# Mutating an antibody Fv against a bacterial TGS domain-containing protein

The target was a bacterial TGS domain-containing protein, possibly just one domain of it.

Target sequence: MTGTGPRYSTGLGLGEGALPRFVRAAHHLLGLRTFFTTGEKESRAWTFRAGSSAPECAGRIHTDFQRGFIRAETIRWDVLLDEGSWVRARESGLVRSEGKDYRPEDGDVMEFLFNV

The binder was an antibody Fv, numbered sequentially along each chain.

Starting design: VH: EVQLVESGGGLVQPGGSLRLSCAASGFTFSDYVMHWVRQAPGKGLEWVASINPGNGDTSYADSVKGRFTISADTSKNTAYLQMNSLRAEDTAVYYCARQTYGSITRPYYGLDYWGQGTLVTVSS VL: DIQMTQSPSSLSASVGDRVTITCRASQSIYDWLAWYQQKPGKAPKLLIYSASTLQSGVPSRFSGSRSGTDFTLTISSLQPEDFATYYCQQRYSDPWTFGQGTKVEIK

The site centred on the target's C-terminal stretch, from Glu111 to Val116, and on neighbouring Phe65, Arg67, Ile70 and Arg71. The heavy-chain loops met this mix of greasy side chains, charges and exposed backbone.

Nothing was measured: the structures were computed, and each effect reflects how a prediction model rated the interface. Every mutant was built on and compared with the reference, the best design up to that point.

## 1. Heavy-chain p.Asn55Thr

We began in CDR-H2, where heavy-chain Asn55 hydrogen-bonded to the backbone of target Arg67. The threonine mutant was predicted to bind worse and was set aside. It could not be placed reliably on the target. Threonine is shorter and branched, so its hydroxyl may not have reached where the amide did.

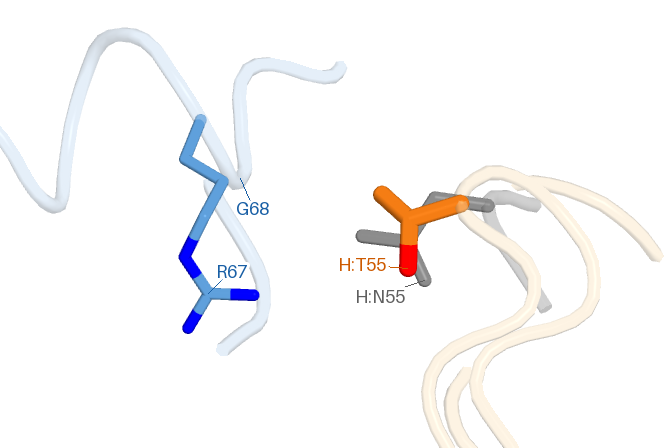
Heavy-chain p.Asn55Thr near target Arg67 and Gly68, with the old side chain gray, the new one orange and target residues blue. Each close-up shows one of several predicted models, with close polar atoms joined by dashes; the text follows the consensus of the predictions, so the two can differ.

## 2. Heavy-chain p.Tyr101Phe

In CDR-H3, heavy-chain Tyr101 lay against target Ile70, Leu113 and Asn115 and hydrogen-bonded to Arg71. With phenylalanine there, predicted affinity was lower, and the reference stood. No dependable complex emerged. Since only the hydroxyl had been removed, its bond to Arg71 probably mattered.

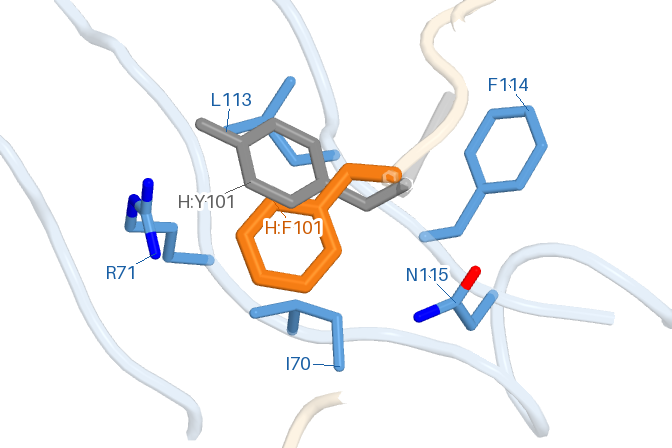
Heavy-chain p.Tyr101Phe beside target Ile70, Arg71 and Leu113 to Asn115.

## 3. Heavy-chain p.Tyr101Phe/p.Gly102Ala

The same mutation was then paired with one at heavy-chain Gly102, which bonded backbone to backbone with target Phe114. This mutant ranked worse and was dropped, its position on the target uncertain. Phenylalanine had already done poorly alone, so we learned only that alanine did not rescue it.

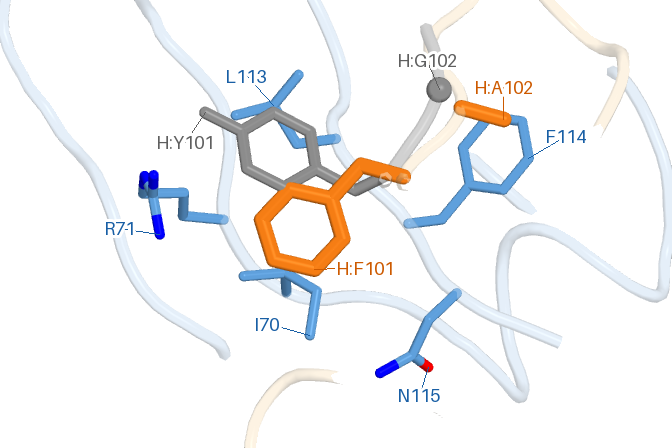
Heavy-chain p.Tyr101Phe/p.Gly102Ala with target Ile70, Arg71 and Leu113 to Asn115.

## 4. Heavy-chain p.Pro107Asn/p.Tyr109Phe

Further along CDR-H3, neither heavy-chain Pro107 nor Tyr109 had a consistent partner on the target. Changing both was predicted to be advantageous, and this mutant became the reference.

Asn107 now rested against target Thr4, and Phe109 against Phe114 and Asn115. Heavy-chain Val33 also reached target Val116, while light-chain Trp32 hydrogen-bonded to the backbone of Thr4. Losing the proline may have freed the loop, and a ring without a hydroxyl may have sat more easily against Phe114, but neither mutation was tested alone.

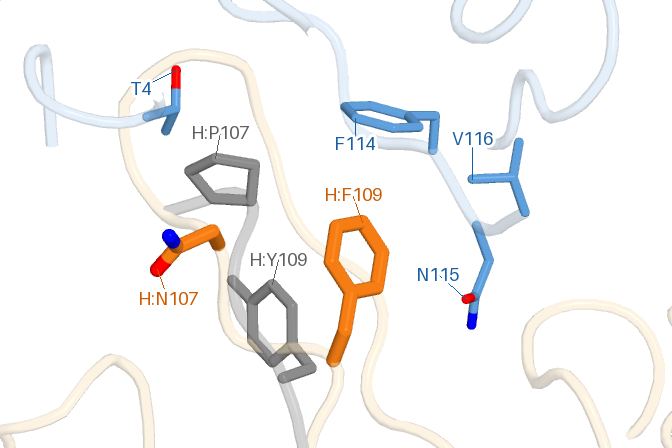
Heavy-chain p.Pro107Asn/p.Tyr109Phe near target Thr4 and Phe114 to Val116, with the old binder laid onto the new pose.

## 5. Heavy-chain p.Tyr32Asn/p.Arg106Val

Heavy-chain Tyr32, in CDR-H1, only grazed target Asn115, and Arg106, in CDR-H3, held no lasting contact in this reference. The double mutant was a much poorer predicted binder and was discarded. Its binding geometry was unresolved, and such sparse contacts did not explain the loss. Either residue might have supported loop shape.

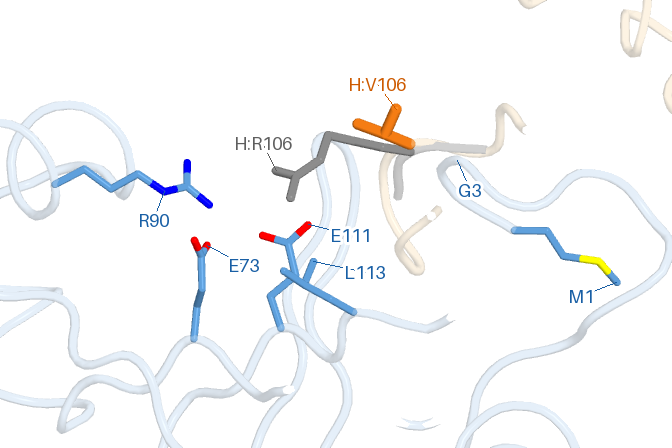
Heavy-chain p.Arg106Val with target residues including Glu73, Arg90 and Glu111.

## 6. Heavy-chain p.Tyr101Arg

Next, arginine replaced heavy-chain Tyr101, which still met target Ile70, Leu113 and Asn115 and bonded to Arg71. Predicted affinity fell sharply, leaving the reference unchanged. The model found no trustworthy placement. Arginine removed the ring and would have put positive charge beside Arg71. Taken with the phenylalanine result, this suggested that the site suited a ring bearing a hydrogen-bond acceptor.

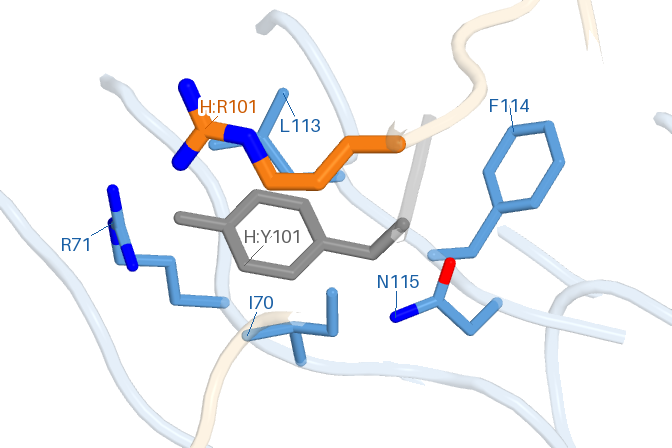
Heavy-chain p.Tyr101Arg beside target Ile70, Arg71 and Leu113 to Asn115.

## 7. Heavy-chain p.Asn55Asp

Aspartate kept the shape of heavy-chain Asn55, the partner of the target's Arg67 backbone, while adding a negative charge. The mutant ranked far worse, lacked a credible pose and was not kept. Aspartate cannot normally donate a hydrogen bond to a backbone carbonyl. Together with threonine's result, that pointed to a need for a donor with the right reach.

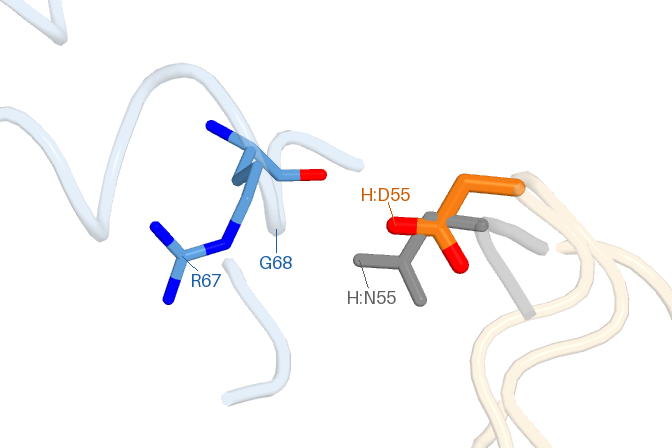
Heavy-chain p.Asn55Asp near target Arg67 and Gly68.

## 8. Heavy-chain p.Asn107Pro/p.Phe109Gly

Here proline returned in place of heavy-chain Asn107, which touched target Thr4, and glycine replaced Phe109, which touched Phe114 and Asn115. The pair was predicted to be severely damaging and was rejected. No reliable complex was obtained. Losing the ring could have left a gap, though the proline's share could not be separated out.

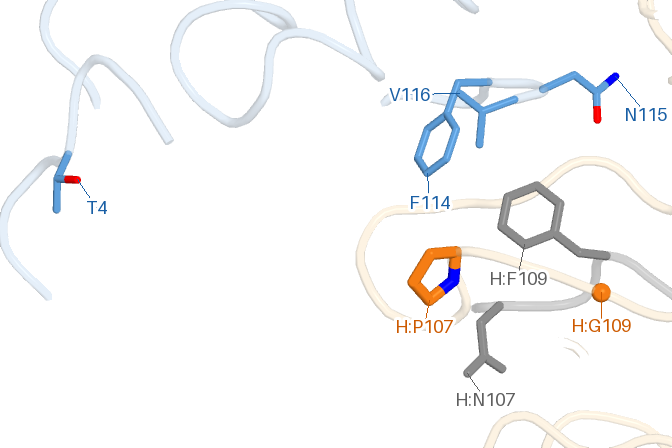
Heavy-chain p.Asn107Pro/p.Phe109Gly with target Thr4 and Phe114 to Val116.

## 9. Heavy-chain p.Gly102Val/p.Ile104Tyr

Heavy-chain Gly102 paired with the backbone of target Phe114, and Ile104 nestled against Thr37, Ile61 and Phe65. Enlarging both gave a mutant predicted to bind much worse, so the reference remained. Its placement was unclear. Valine may have disturbed the backbone pairing, or tyrosine may have overfilled a largely hydrophobic pocket.

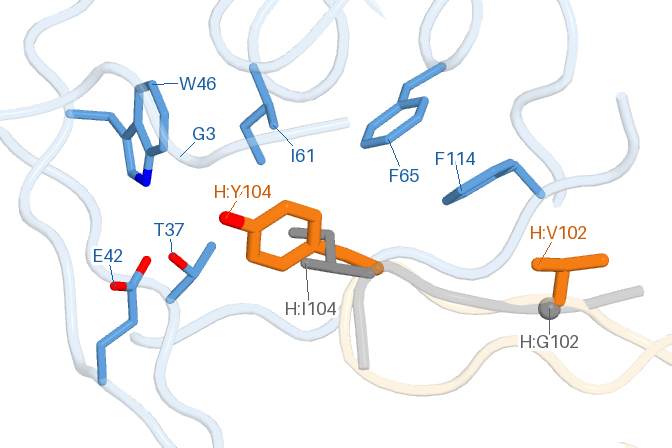
Heavy-chain p.Gly102Val/p.Ile104Tyr among target residues including Thr37, Ile61, Phe65 and Phe114.

## 10. Heavy-chain p.Thr100Asn

Heavy-chain Thr100, in CDR-H3, just brushed target Asn115. Asparagine gave a better predicted binder, which took over as the reference.

The new residue hardly touched Asn115 either. However, the backbone of heavy-chain Ile104 gained a hydrogen bond to target Thr4, while light-chain Tyr30 lost contact with target Gly5. The benefit was probably indirect, perhaps because an unbranched β-carbon let the loop settle differently.

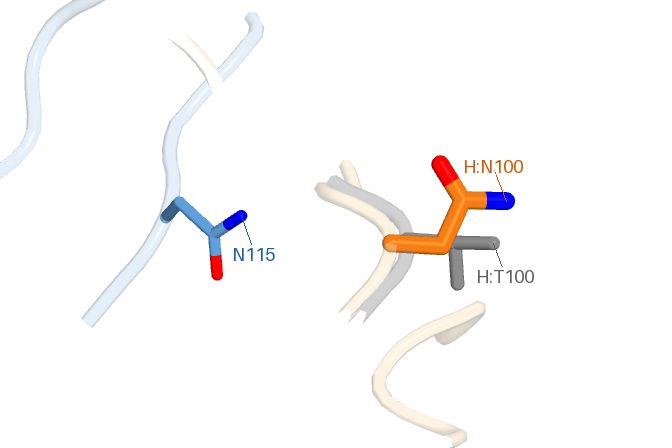
Heavy-chain p.Thr100Asn next to target Asn115.

## 11. Heavy-chain p.Gly110Trp

Toward the end of CDR-H3, tryptophan replaced heavy-chain Gly110, which had no regular contact with the target. Predicted affinity was higher, and the mutation was carried into a new reference.

Trp110 did not engage the target itself. Instead, heavy-chain Asn100 gained a backbone hydrogen bond to target Asn115, and Tyr101 leaned on Arg71, although light-chain Tyr92 lost its backbone bond to target Arg7. The large ring may have braced the loop from behind.

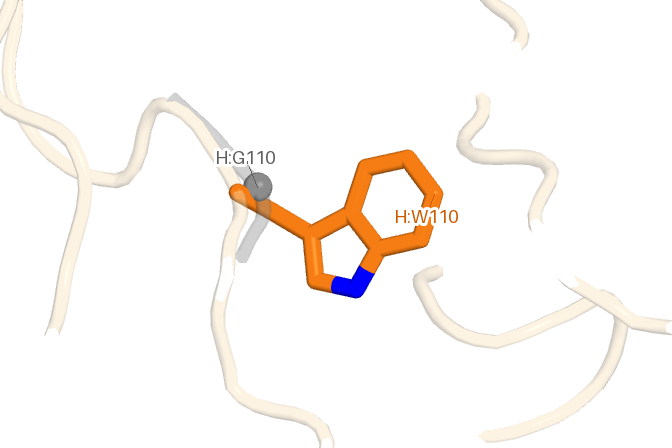
Heavy-chain p.Gly110Trp, with no target residue close enough to be drawn.

## 12. Light-chain p.Tyr92Leu

In CDR-L3, light-chain Tyr92 now only skimmed target Arg7. Leucine was predicted to be tolerated, ranking about the same, so the reference kept tyrosine. Leu92 was equally peripheral, and a new contact between heavy-chain Ile104 and target Leu12 brought no evident gain. This position seemed not to need an aromatic ring.

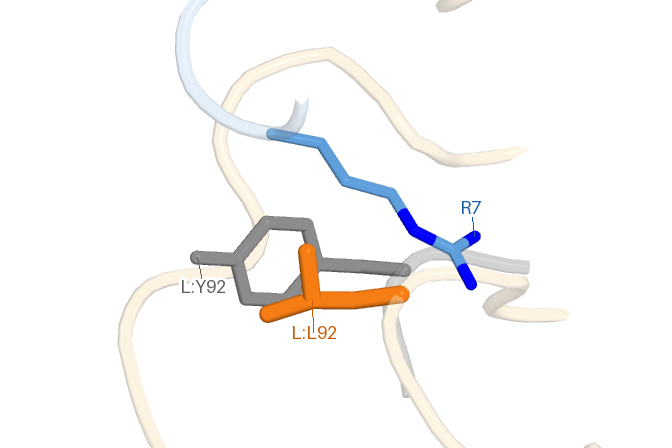
Light-chain p.Tyr92Leu near target Arg7.

## 13. Heavy-chain p.Asp31Asn/p.Phe109Tyr

Heavy-chain Asp31, in CDR-H1, formed a salt bridge with target Arg71, touched Ile70 and bonded through its backbone to Asn115. Phe109 lay against target Thr4 and Phe114. Mutating both made the design rank far worse, and it went no further.

Asn31 lost the salt bridge but kept its other contacts. Tyr109 retained Phe114 but not Thr4, and the backbone of heavy-chain Ile104 lost a bond to Thr4. The missing charge, the added hydroxyl or both could have been responsible.

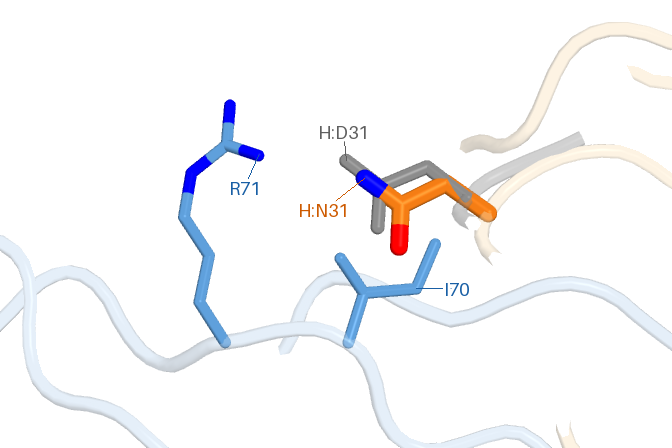
Heavy-chain p.Asp31Asn with target Ile70 and Arg71.

## 14. Light-chain p.Arg91Val

Light-chain Arg91, in CDR-L3, used its backbone to hydrogen-bond to target Arg7. With valine there, the Fv was predicted to bind much worse, and the mutation was not adopted.

The pose shifted and Val91 made no sustained contact. Heavy-chain Ile104 lost its bonds to target Thr4, and Tyr101 its packing against Arg71, while light-chain Trp32 picked up target Gly5. Although its own bond came from the backbone, arginine's side chain may have helped organize the surrounding loops.

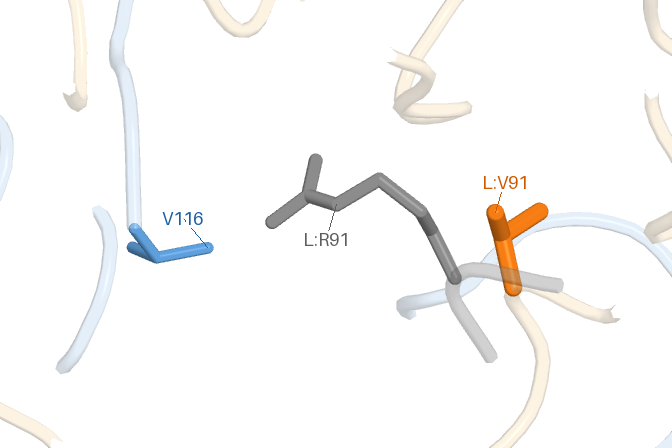
Light-chain p.Arg91Val with target Val116.

## 15. Heavy-chain p.Asp31Ile/p.Gln99Tyr

Heavy-chain Asp31 contacted target Ile70, Arg71 and Asn115, while Gln99, in CDR-H3, hydrogen-bonded to Asn115 and the backbone of Val116. Replacing both was predicted to be highly damaging, and the reference stayed. No convincing arrangement was found. Isoleucine could not form the salt bridge, and tyrosine was unlikely to reproduce glutamine's bonds, so either might have contributed.

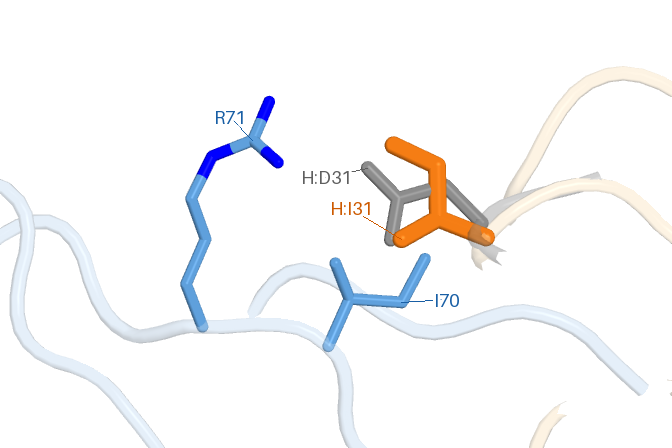
Heavy-chain p.Asp31Ile near target Ile70 and Arg71, with the mutant laid onto the earlier design's pose.

## What the predictions favored

The best design was mutant 11, carrying heavy-chain p.Thr100Asn/p.Pro107Asn/p.Tyr109Phe/p.Gly110Trp. It ranked far better than the start, with a moderately confident predicted interface.

Final design: VH: EVQLVESGGGLVQPGGSLRLSCAASGFTFSDYVMHWVRQAPGKGLEWVASINPGNGDTSYADSVKGRFTISADTSKNTAYLQMNSLRAEDTAVYYCARQNYGSITRNYFWLDYWGQGTLVTVSS VL: DIQMTQSPSSLSASVGDRVTITCRASQSIYDWLAWYQQKPGKAPKLLIYSASTLQSGVPSRFSGSRSGTDFTLTISSLQPEDFATYYCQQRYSDPWTFGQGTKVEIK

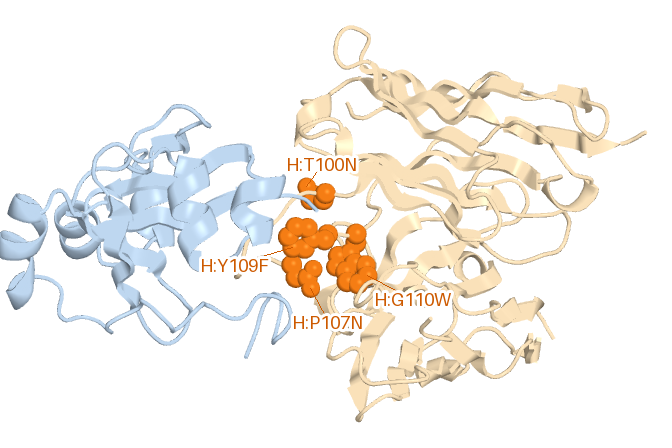
The whole final complex, with the target pale blue, the binder pale orange and side chains that differ from the start as orange spheres.

At the target's C-terminal stretch and nearby arginines, the predictions favored precise polar partners. Heavy-chain Tyr101 offered a ring and hydroxyl to Arg71, and Asn55 an amide to the Arg67 backbone. Heavy-chain Asp31 supplied negative charge to Arg71, Gln99 an amide to Asn115, and Gly102 an unobstructed backbone to Phe114, though these were changed only in pairs. Heavy-chain Asp57 also paired with target Arg67, and Arg106 with Glu73 and Glu111.

Hydrophobic support came from heavy-chain Ile104 against target Tyr8 and Phe65, and Phe109 against Phe114. The target's N-terminal segment was held by heavy-chain Ile104 and Asn107 and light-chain Trp32 and Arg91. Gains came from CDR-H3 positions that initially had little target contact, including asparagine at 100 and tryptophan at 110.

The predictions argued against trading away the heavy-chain Asn55 amide or Tyr101 hydroxyl, placing positive charge beside target Arg71, or shortening light-chain Arg91 to valine. Less certainly, they disfavored neutralizing heavy-chain Asp31, crowding positions 102 and 104, or removing the ring at 109.